The target was a peptidase inhibitor family I36 protein from Pilimelia.

Target sequence: MKRNWWRGSWVVILGATALTTPTAASGAGRESVRPCPDGALCIYEHANYQGELVTLSTCGVFNLVTFKLSTGKPWNDQASSYLNRRPAGTWSHLYDYDGSGDASKPENWQHLFSSRSDGDDPVEGWNHIHPNDTVDIVHVC

Starting antibody Fv, with the heavy chain (HC) and light chain (LC) each numbered sequentially: VH: EVQLQQSGPELVKPGASVKVSCKASGYDFDEGNSYWVKQNHGESLEWIAYILTPYDTTFYNQKFQGKATVTLDKSSSTAFMHLNSLTSEDSAVYYCARSYGHSLFWGQGTLVTVSA VL: QAVVTQESALTTSPGETVTLTCRSSTGDVTNTYQVNWVQEKPDHLFSGLIGVMNKRNPGVPARFSGSLTGDKAVLTITGAQTEDEAIYFCALQAKKTFVFGGGTKLTVL

Predicted complex (target, then binder):
């Protein structure tokens, strides 16, 4: 389910963004996973931890429309997998936003799922998010 | 392990109110959502409401607007559902359920019987 | 409001693989809904089986698996057991809504 809701979400959360750099991944090494930095929640463009990623290393509420893929497309509705390397015992909550109402207000969000980090014992993650490409808002902490 | 314990059965007269409780244990109460579900005679299930617990935001099925009110008491890890102005059509088993991570956990149900 | 449809009843035998399906009147399940599967045993005993990530709830036997295929969600029981005789509900969640199917009565003979 893809939505064109990003027009109402212009708030930039500067301290929350680890800017993604484009990586020219060759076809060789198909088993390679883009690294998830220690302490971050990593949201991947493709299933099985492939493609570009957003890294979220601080507490906050992040609207993915404010993040850009290397193509210039917004990140909302692009997430397909995640790895959670946040400090053990911490929670992240992931939401859909369908364009109805004020995007900054939680009463307008649909909770999708939550992830509690166990640190790296083992790393909590989901290799194929369903529904795919629905995550719009992430509350870390 | 996550456990949900609901209050006992209620036998009430038409027009009365009832309050059903759902006590949670074995998980961080503030990190899950609370759901309330009605099981009608003949087994069908209807969603009543849910509470997005981190934000204390409640969503109601429009069918139950004005009939049900759901609340939380975080200090006792207990969710409540209040049903008002009861009629025989409200006779059902009512369940609480709680999401936690990727899983949904259910209470044992509370039978509410409305009889003249 | 979407209508969620399940088979009303299925019969299987111990050791057989059985599939239960869950469809939305809106047609597309895989790209639209979060799906939960719930088992009801006698005396209204509800147990969560498969959560929103197609992950089994803690303690659920490995013979239960969930999958999503285009217009439907599927619960597969690989090697059915006599204790799997129960009613199985799916619930589809989207857009501030949470809708149950009518339930499938599984008989294991």
């Amino acid at each position: 389910m893809k939505r064109n809701w990003w027009r109402g979400s212009w708030v930039v959360i500067l301290g929350a963004t680890a800017l993604t750099t484009p990586t020219a991944a060759s076809g060789a090494g198909r088993e390679s996973v883009r690294p998830c930095p220690d302490g971050a929640l990593c949201i991947y463009e493709h299933a099985n931890y492939q493609g570009e990623l957003v890294t979220l290393s601080t507490c906050g509420v992040f609207n993915l429309v404010t993040f850009k893929l290397s193509t210039g497309k917004p990140w909302n509705d692009q997430a397909s997998s995640y790895l959670n390397r946040r400090p053990a015992g911490t929670w992240s909550h992931l939401y859909d936003y369908d364009g109805s109402g004020d995007a900054s207000k939680p009463e307008n969000w649909q909770h999708l799922f939550s992830s509690r980090s166990d640190g790296d014992d083992p790393v909590e993650g989901w290799n194929h998010i369903h529904p795919n490409d629905t995550v719009d808002i992430v509350h870390v902490c | 392990e996550v456990q949900l314990q609901q209050s006992g059965p209620e036998l009430v007269k038409p027009g009365a109110s009832v309050k059903v409780s759902c006590k949670a244990s074995g998980y961080d109460f503030d990190e899950g959502n609370s759901y309330w579900v009605k099981q009608n005679h003949g087994e069908s299930l209807e969603w009543i409401a849910y509470i997005l617990t981190p934000y204390d935001t409640t969503f109601y099925n429009q069918k139950f607007q004005g009939k049900a009110t759901v609340t939380l008491d975080k200090s006792s890890s207990t969710a409540f559902m209040h049903l008002n102005s009861l009629t025989s059509e409200d006779s059902a088993v009512y369940y609480c359920a709680r999401s936690y991570g990727h899983s949904l956990f259910w209470g044992q149900g509370t039978l509410v019987t409305v009889s003249a | 409001q979407a209508v969620v449809t399940q088979e009303s009843a299925l019969t299987t035998s111990p050791g057989e693989t059985v599939t239960l399906t869950c469809r939305s009147s809106t047609g597309d399940v895989t790209n639209t809904y979060q799906v939960n599967w719930v088992q009801e045993k006698p005396d209204h005993l509800f147990s969560g089986l498969i959560g929103v990530m197609n992950k089994r709830n803690p303690g659920v036997p490995a013979r239960f698996s969930g999958s999503l295929t285009g217009d439907k969600a599927v619960l597969t029981i690989t090697g059915a057991q006599t204790e799997d005789e129960a009613i199985y509900f799916c619930a589809l969640q989207a857009k501030k809504t949470f809708v149950f199917g009518g339930g499938t009565k599984l008989t294991v003979l």

Every structure and binding outcome here was computed, and nothing was measured.

The first design, HC Y50N/Y100F/H102F with LC T32S, was predicted to bind worse than the starting sequence. In CDR-H3, HC Y100 had rested against target W91, while HC H102 had hydrogen-bonded to target Y82 and packed against F113. HC Y50 and LC T32 had only grazed the target. Phenylalanine cannot supply histidine's hydrogen bond, which may have mattered, but the new complex could not be modelled reliably. The starting sequence remained the parent sequence.

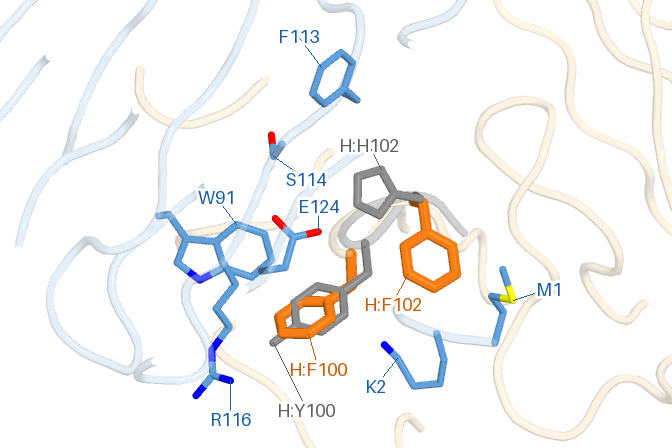
HC H102F and Y100F near target W91, F113 and R116, with old side chains in gray, new ones in orange and target residues in blue. In every panel, a dashed line is a polar contact in that particular model; the discussion ignores those that don't recur across predictions.

HC E31K/Y100V underperformed by a wide margin in silico. HC E31, in CDR-H1, had lain against target W91 and H93 and hydrogen-bonded to the latter. The substitutions reversed its charge and removed the HC Y100 ring, disturbing both partners of W91 at once. With no dependable pose for the variant, that explanation remained an inference.

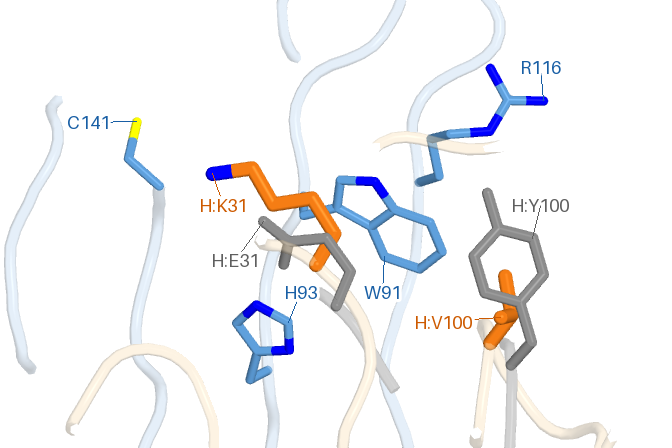
HC E31K and Y100V with target W91, H93 and R116.

LC N54D/K96H was computed to be favorable and became the parent sequence. In CDR-L2, LC N54 had made no lasting contact, whereas aspartate formed a hydrogen bond with target W126, whose indole NH suits an acceptor. In CDR-L3, LC K96 had reached the backbone of target E107 and leaned on N108. Histidine instead bonded to the W109 backbone and added packing and hydrogen bonding at Q110, keeping the existing backbone bond there. HC H102 also gained packing against target Y82. Either substitution could have supplied the benefit.

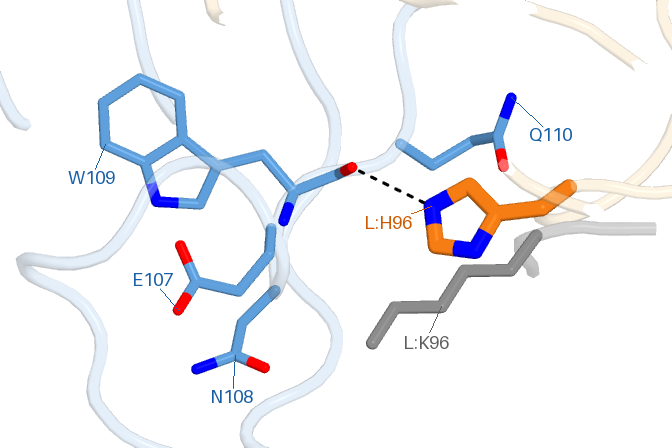
LC K96H beside target E107, N108, W109 and Q110.

With LC T32I/K95R, predicted binding was essentially unchanged, and the parent sequence was kept. Like lysine, arginine at LC 95 formed a salt bridge with target D98 and a backbone hydrogen bond to Q110, suggesting that either cation could serve. It added packing against D98, while LC Q34 lost its contact with target P131. Neither residue at LC 32 steadily engaged the target.

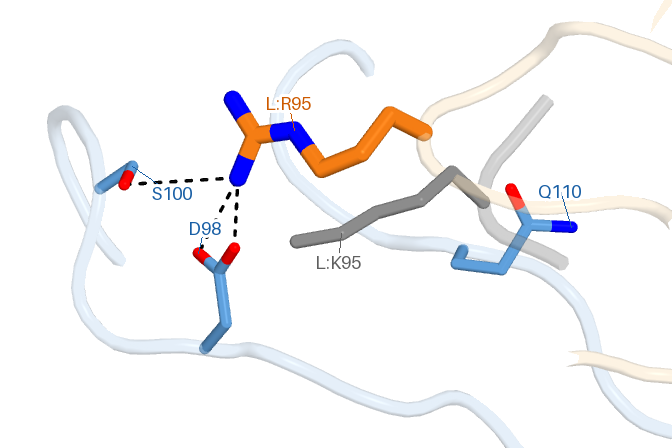
LC K95R with target D98, S100 and Q110.

HC S103L with LC T32S was inferior by the score. HC 103, in CDR-H3, had no persistent target contact before or after, and LC S32 only brushed target P131. The losses appeared in CDR-L2, where LC M53 came away from target H130 and LC K55 from W126. An indirect shift of the loops was possible, although the contacts did not reveal its cause.

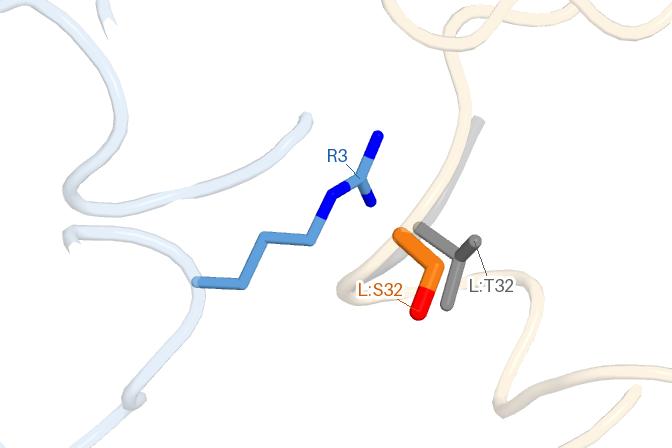
LC T32S and target R3.

Predicted binding fell sharply for LC D54I/K95V, which gave no trustworthy pose. In the parent sequence, LC D54 had hydrogen-bonded to target W126 and LC K95 had paired with target D98. Aliphatic side chains can do neither. Set beside the tolerated arginine, this was consistent with a need for positive charge at LC 95, though the loss at LC 54 could also have contributed.

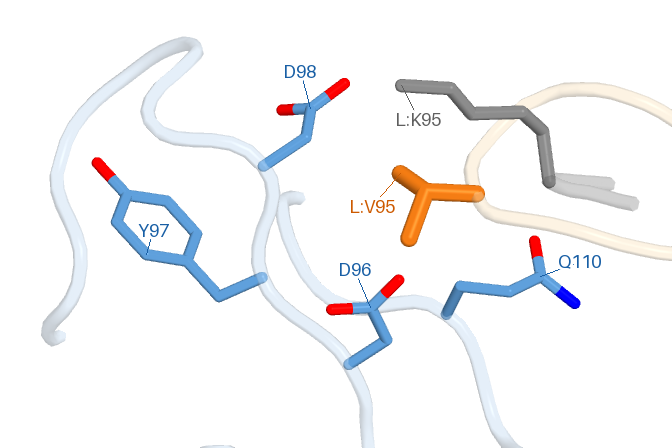
LC K95V with target Y97, D98 and Q110.

HC G32N/T57V outperformed the parent sequence in silico and replaced it. HC G32 had offered no stable contact, but asparagine extended CDR-H1 onto target W91. In CDR-H2, valine packed against target E107 just as the similarly shaped threonine had, so the hydroxyl seemed dispensable. The added coverage of W91 was a plausible source of the gain, but neither substitution was tested alone.

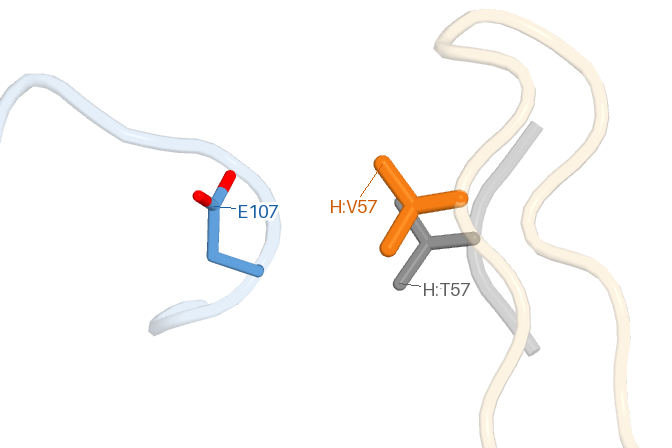
HC T57V next to target E107.

HC N33D with LC A94G was computed to be neutral and was not carried forward. Aspartate preserved the hydrogen bond from HC 33 to target H111, as an imidazole can partner either an amide or a carboxylate. LC 94 stayed at the fringe of target Q110. Nearby, LC H96 exchanged its packing on Q110 for a hydrogen bond to the E107 backbone.

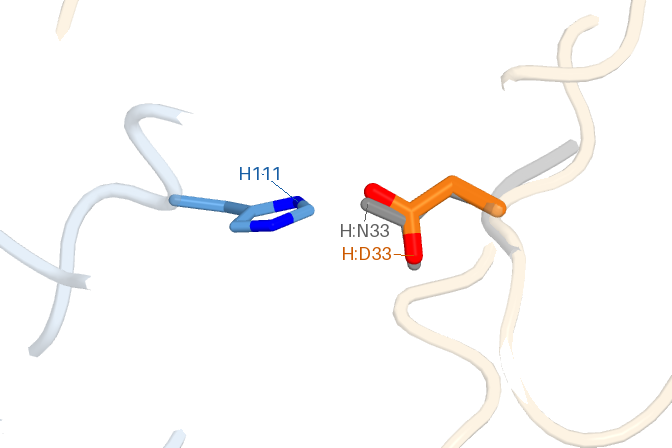
HC N33D and target H111.

HC L52W/Y55L/Y100H with LC K55H was predicted to bind worse. Tryptophan broadened the reach of HC 52 from target Y95 to W109, Q110 and H111 as well. Leucine at HC 55 still lay against target Y95, P106 and W109, but lost the tyrosine's packing and hydrogen bond with H139. The histidines at HC 100 and LC 55 kept their respective contacts with target W91 and W126. Extra bulk in CDR-H2 apparently did not compensate, and the lost link to H139 was one likely cost.

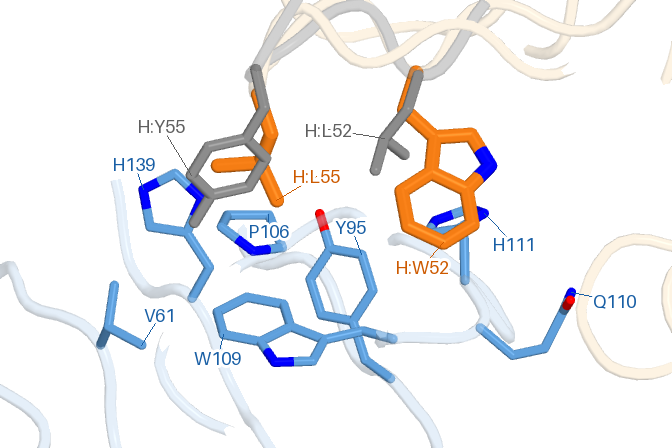
HC Y55L and L52W among target Y95, P106, W109, H111 and H139.

HC Y55I/V57I was likewise computed to be unfavorable. Of the target patch that HC Y55 had covered, comprising Y95, P106, W109 and H139, the shorter isoleucine reached only P106. HC I57 added P106 to its contact with target E107, but HC F59 lost its own packing on E107. Together with the previous design, this suggested that hydrophobicity alone could not replace tyrosine's long ring and hydroxyl.

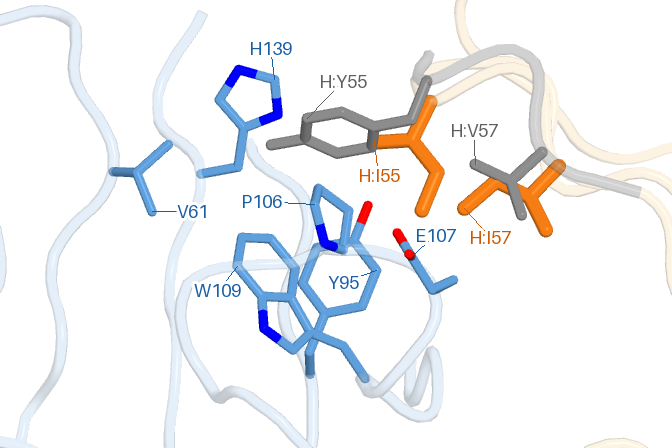
HC Y55I and V57I with target Y95, P106, E107, W109 and H139.

HC E31T with LC H96Q was markedly inferior by the score. HC T31 stayed against target W91 but no longer hydrogen-bonded to H93, probably for lack of reach, and HC D28 also lost its packing on W91. LC Q96 bonded to the backbone of target E107 and W109 while giving up histidine's interactions with Q110. Contacts had thinned at separate sites, so either substitution could have been responsible.

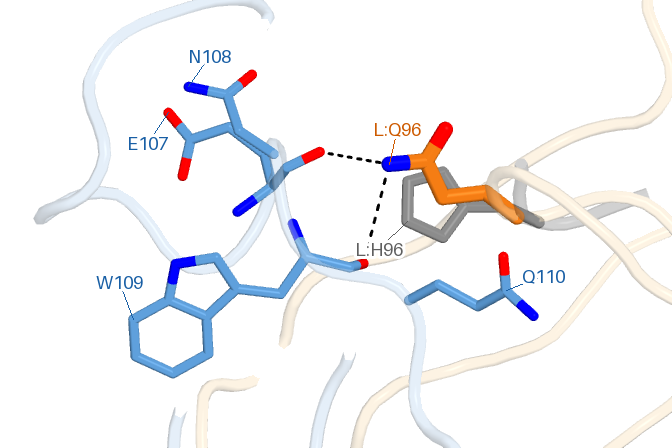
LC H96Q alongside target E107 through Q110.

HC N32W/L52Q underperformed in silico. Despite its size, HC W32 found no steady partner, forfeiting the asparagine's contact with target W91. HC Q52 left target Y95, packed on H111 and hydrogen-bonded to the backbone of W109 and H111. HC E31, T53 and V57 also gained contacts, with target H93, Y95 and P106 respectively. These gains made the outcome hard to explain, although burying a polar amide or accommodating a tryptophan might have been costly.

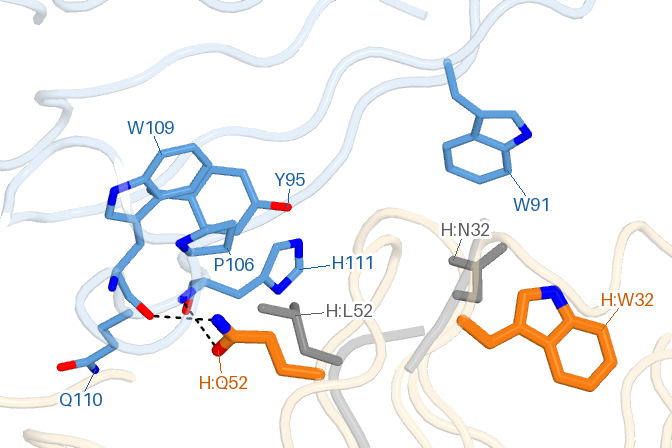
HC L52Q and N32W with target W91, Y95, W109 and H111.

HC E31L/Y100Q/H102V with LC Q34N was predicted to bind much worse. HC L31 disengaged from target W91 and H93, and HC D28 also let go of W91, although HC Q100 still touched it. HC H102 had hydrogen-bonded to target Y82 and nestled against Y82, F113 and W126, whereas valine merely skimmed F113 and S114. In CDR-L1, shortening LC Q34 removed its hydrogen bond to the target L112 backbone and its packing on L112 and P131. The losses were too widespread to assign to one substitution.

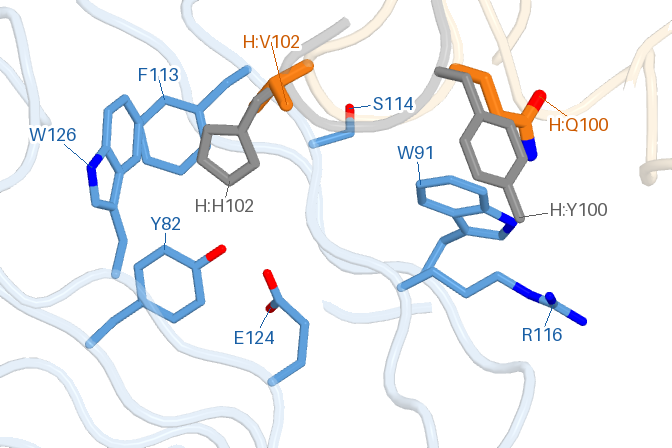
HC H102V and Y100Q with target Y82, W91, F113 and W126.

HC N33S with LC K55V was computed to be strongly unfavorable. Serine, apparently too short, lost the hydrogen bond to target H111 that both asparagine and aspartate had made. LC V55 still packed on target W126 but removed a positive charge near E124, with which the lysine had paired in the starting model. Either loss could have contributed.

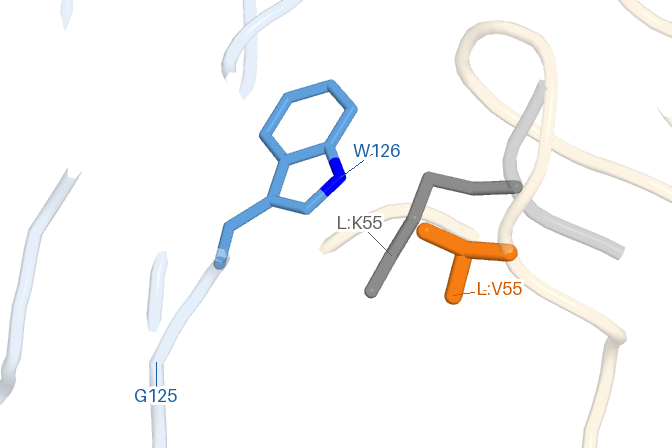
LC K55V beside target G125 and W126.

HC Y50S/H102S was inferior to the parent sequence by the score. HC Y50 had only a glancing contact with target H111, and serine had none. HC S102, like the earlier valine, lost the hydrogen bond to target Y82 and the close fit among Y82, F113 and W126. A small polar group seemed a poor substitute for the imidazole ring, though removing HC Y50 might also have weakened support for the loops.

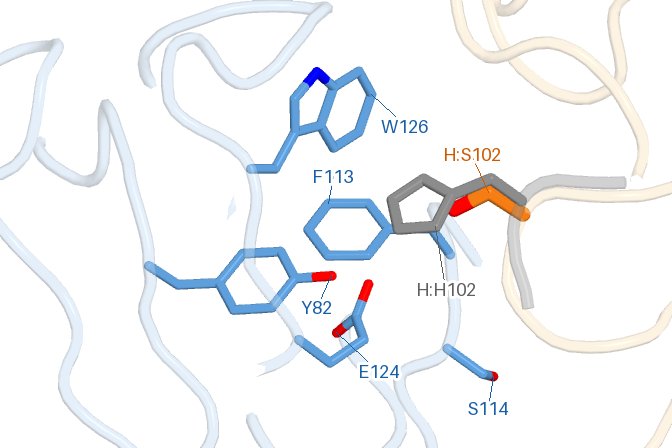
HC H102S with target Y82, F113, S114 and W126.

HC N33D/L52M/P54I with LC T32S was predicted to bind better and was adopted. HC D33 kept the hydrogen bond to target H111, and HC I54 packed on target H93 as proline had. HC M52 traded leucine's packing on target Y95 for light contact with Y95, P106 and W109. LC S32 had no lasting partner, and LC H96 lost its packing on target Q110. The contacts did not account for the gain. HC N33D had already appeared in a neutral design and LC T32S in unfavorable ones, which pointed tentatively to the CDR-H2 substitutions, perhaps through an altered loop shape.

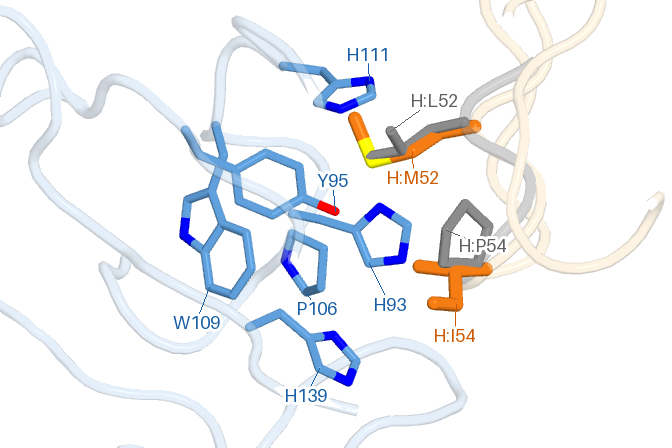
HC L52M and P54I with target H93, Y95, P106 and W109.

This last design was the best overall, with a confidently modelled interface and far better predicted binding than the start. It carried HC G32N/N33D/L52M/P54I/T57V and LC T32S/N54D/K96H.

Final sequence: VH: EVQLQQSGPELVKPGASVKVSCKASGYDFDENDSYWVKQNHGESLEWIAYIMTIYDVTFYNQKFQGKATVTLDKSSSTAFMHLNSLTSEDSAVYYCARSYGHSLFWGQGTLVTVSA VL: QAVVTQESALTTSPGETVTLTCRSSTGDVTNSYQVNWVQEKPDHLFSGLIGVMDKRNPGVPARFSGSLTGDKAVLTITGAQTEDEAIYFCALQAKHTFVFGGGTKLTVL

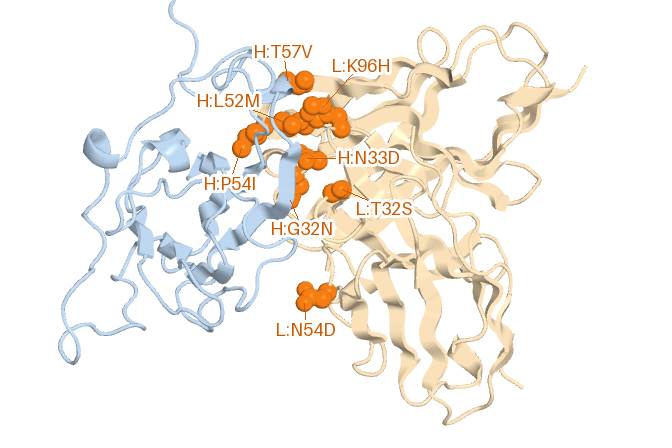
The whole final complex, with the target in pale blue, the binder in pale orange and side chains that differ from the start as orange spheres.

The predictions favored rings that could both pack and hydrogen-bond: HC Y55 across target Y95, P106, W109 and H139, and HC H102 among target Y82, F113 and W126. Around target W91 and H93, they favored acidic HC D28 and E31 with aromatic HC Y100, and HC D28 also paired with target R116. Target H111 suited asparagine or aspartate at HC 33. Nonpolar HC I54 covered target H93, while HC V57 and F59 covered E107.

On the light chain, the models favored lysine or arginine at LC 95 opposite target D98, LC K55 beside target E124 and W126, the reach of LC Q34 toward target L112, and LC H96 against the target W109 backbone. The contacts first seen for HC N32 and LC D54 were not evident in the final model, making their roles less certain.

Because substitutions always came in groups, these preferences remained inferences. The predictions argued against small or aliphatic replacements for HC Y55 and H102, loss of the acid at HC 31 or the positive charges at LC 55 and 95, and shortening of HC 33 or LC 34. They also disfavored designs with tryptophan or glutamine at HC 52, even though both made more contact with the target.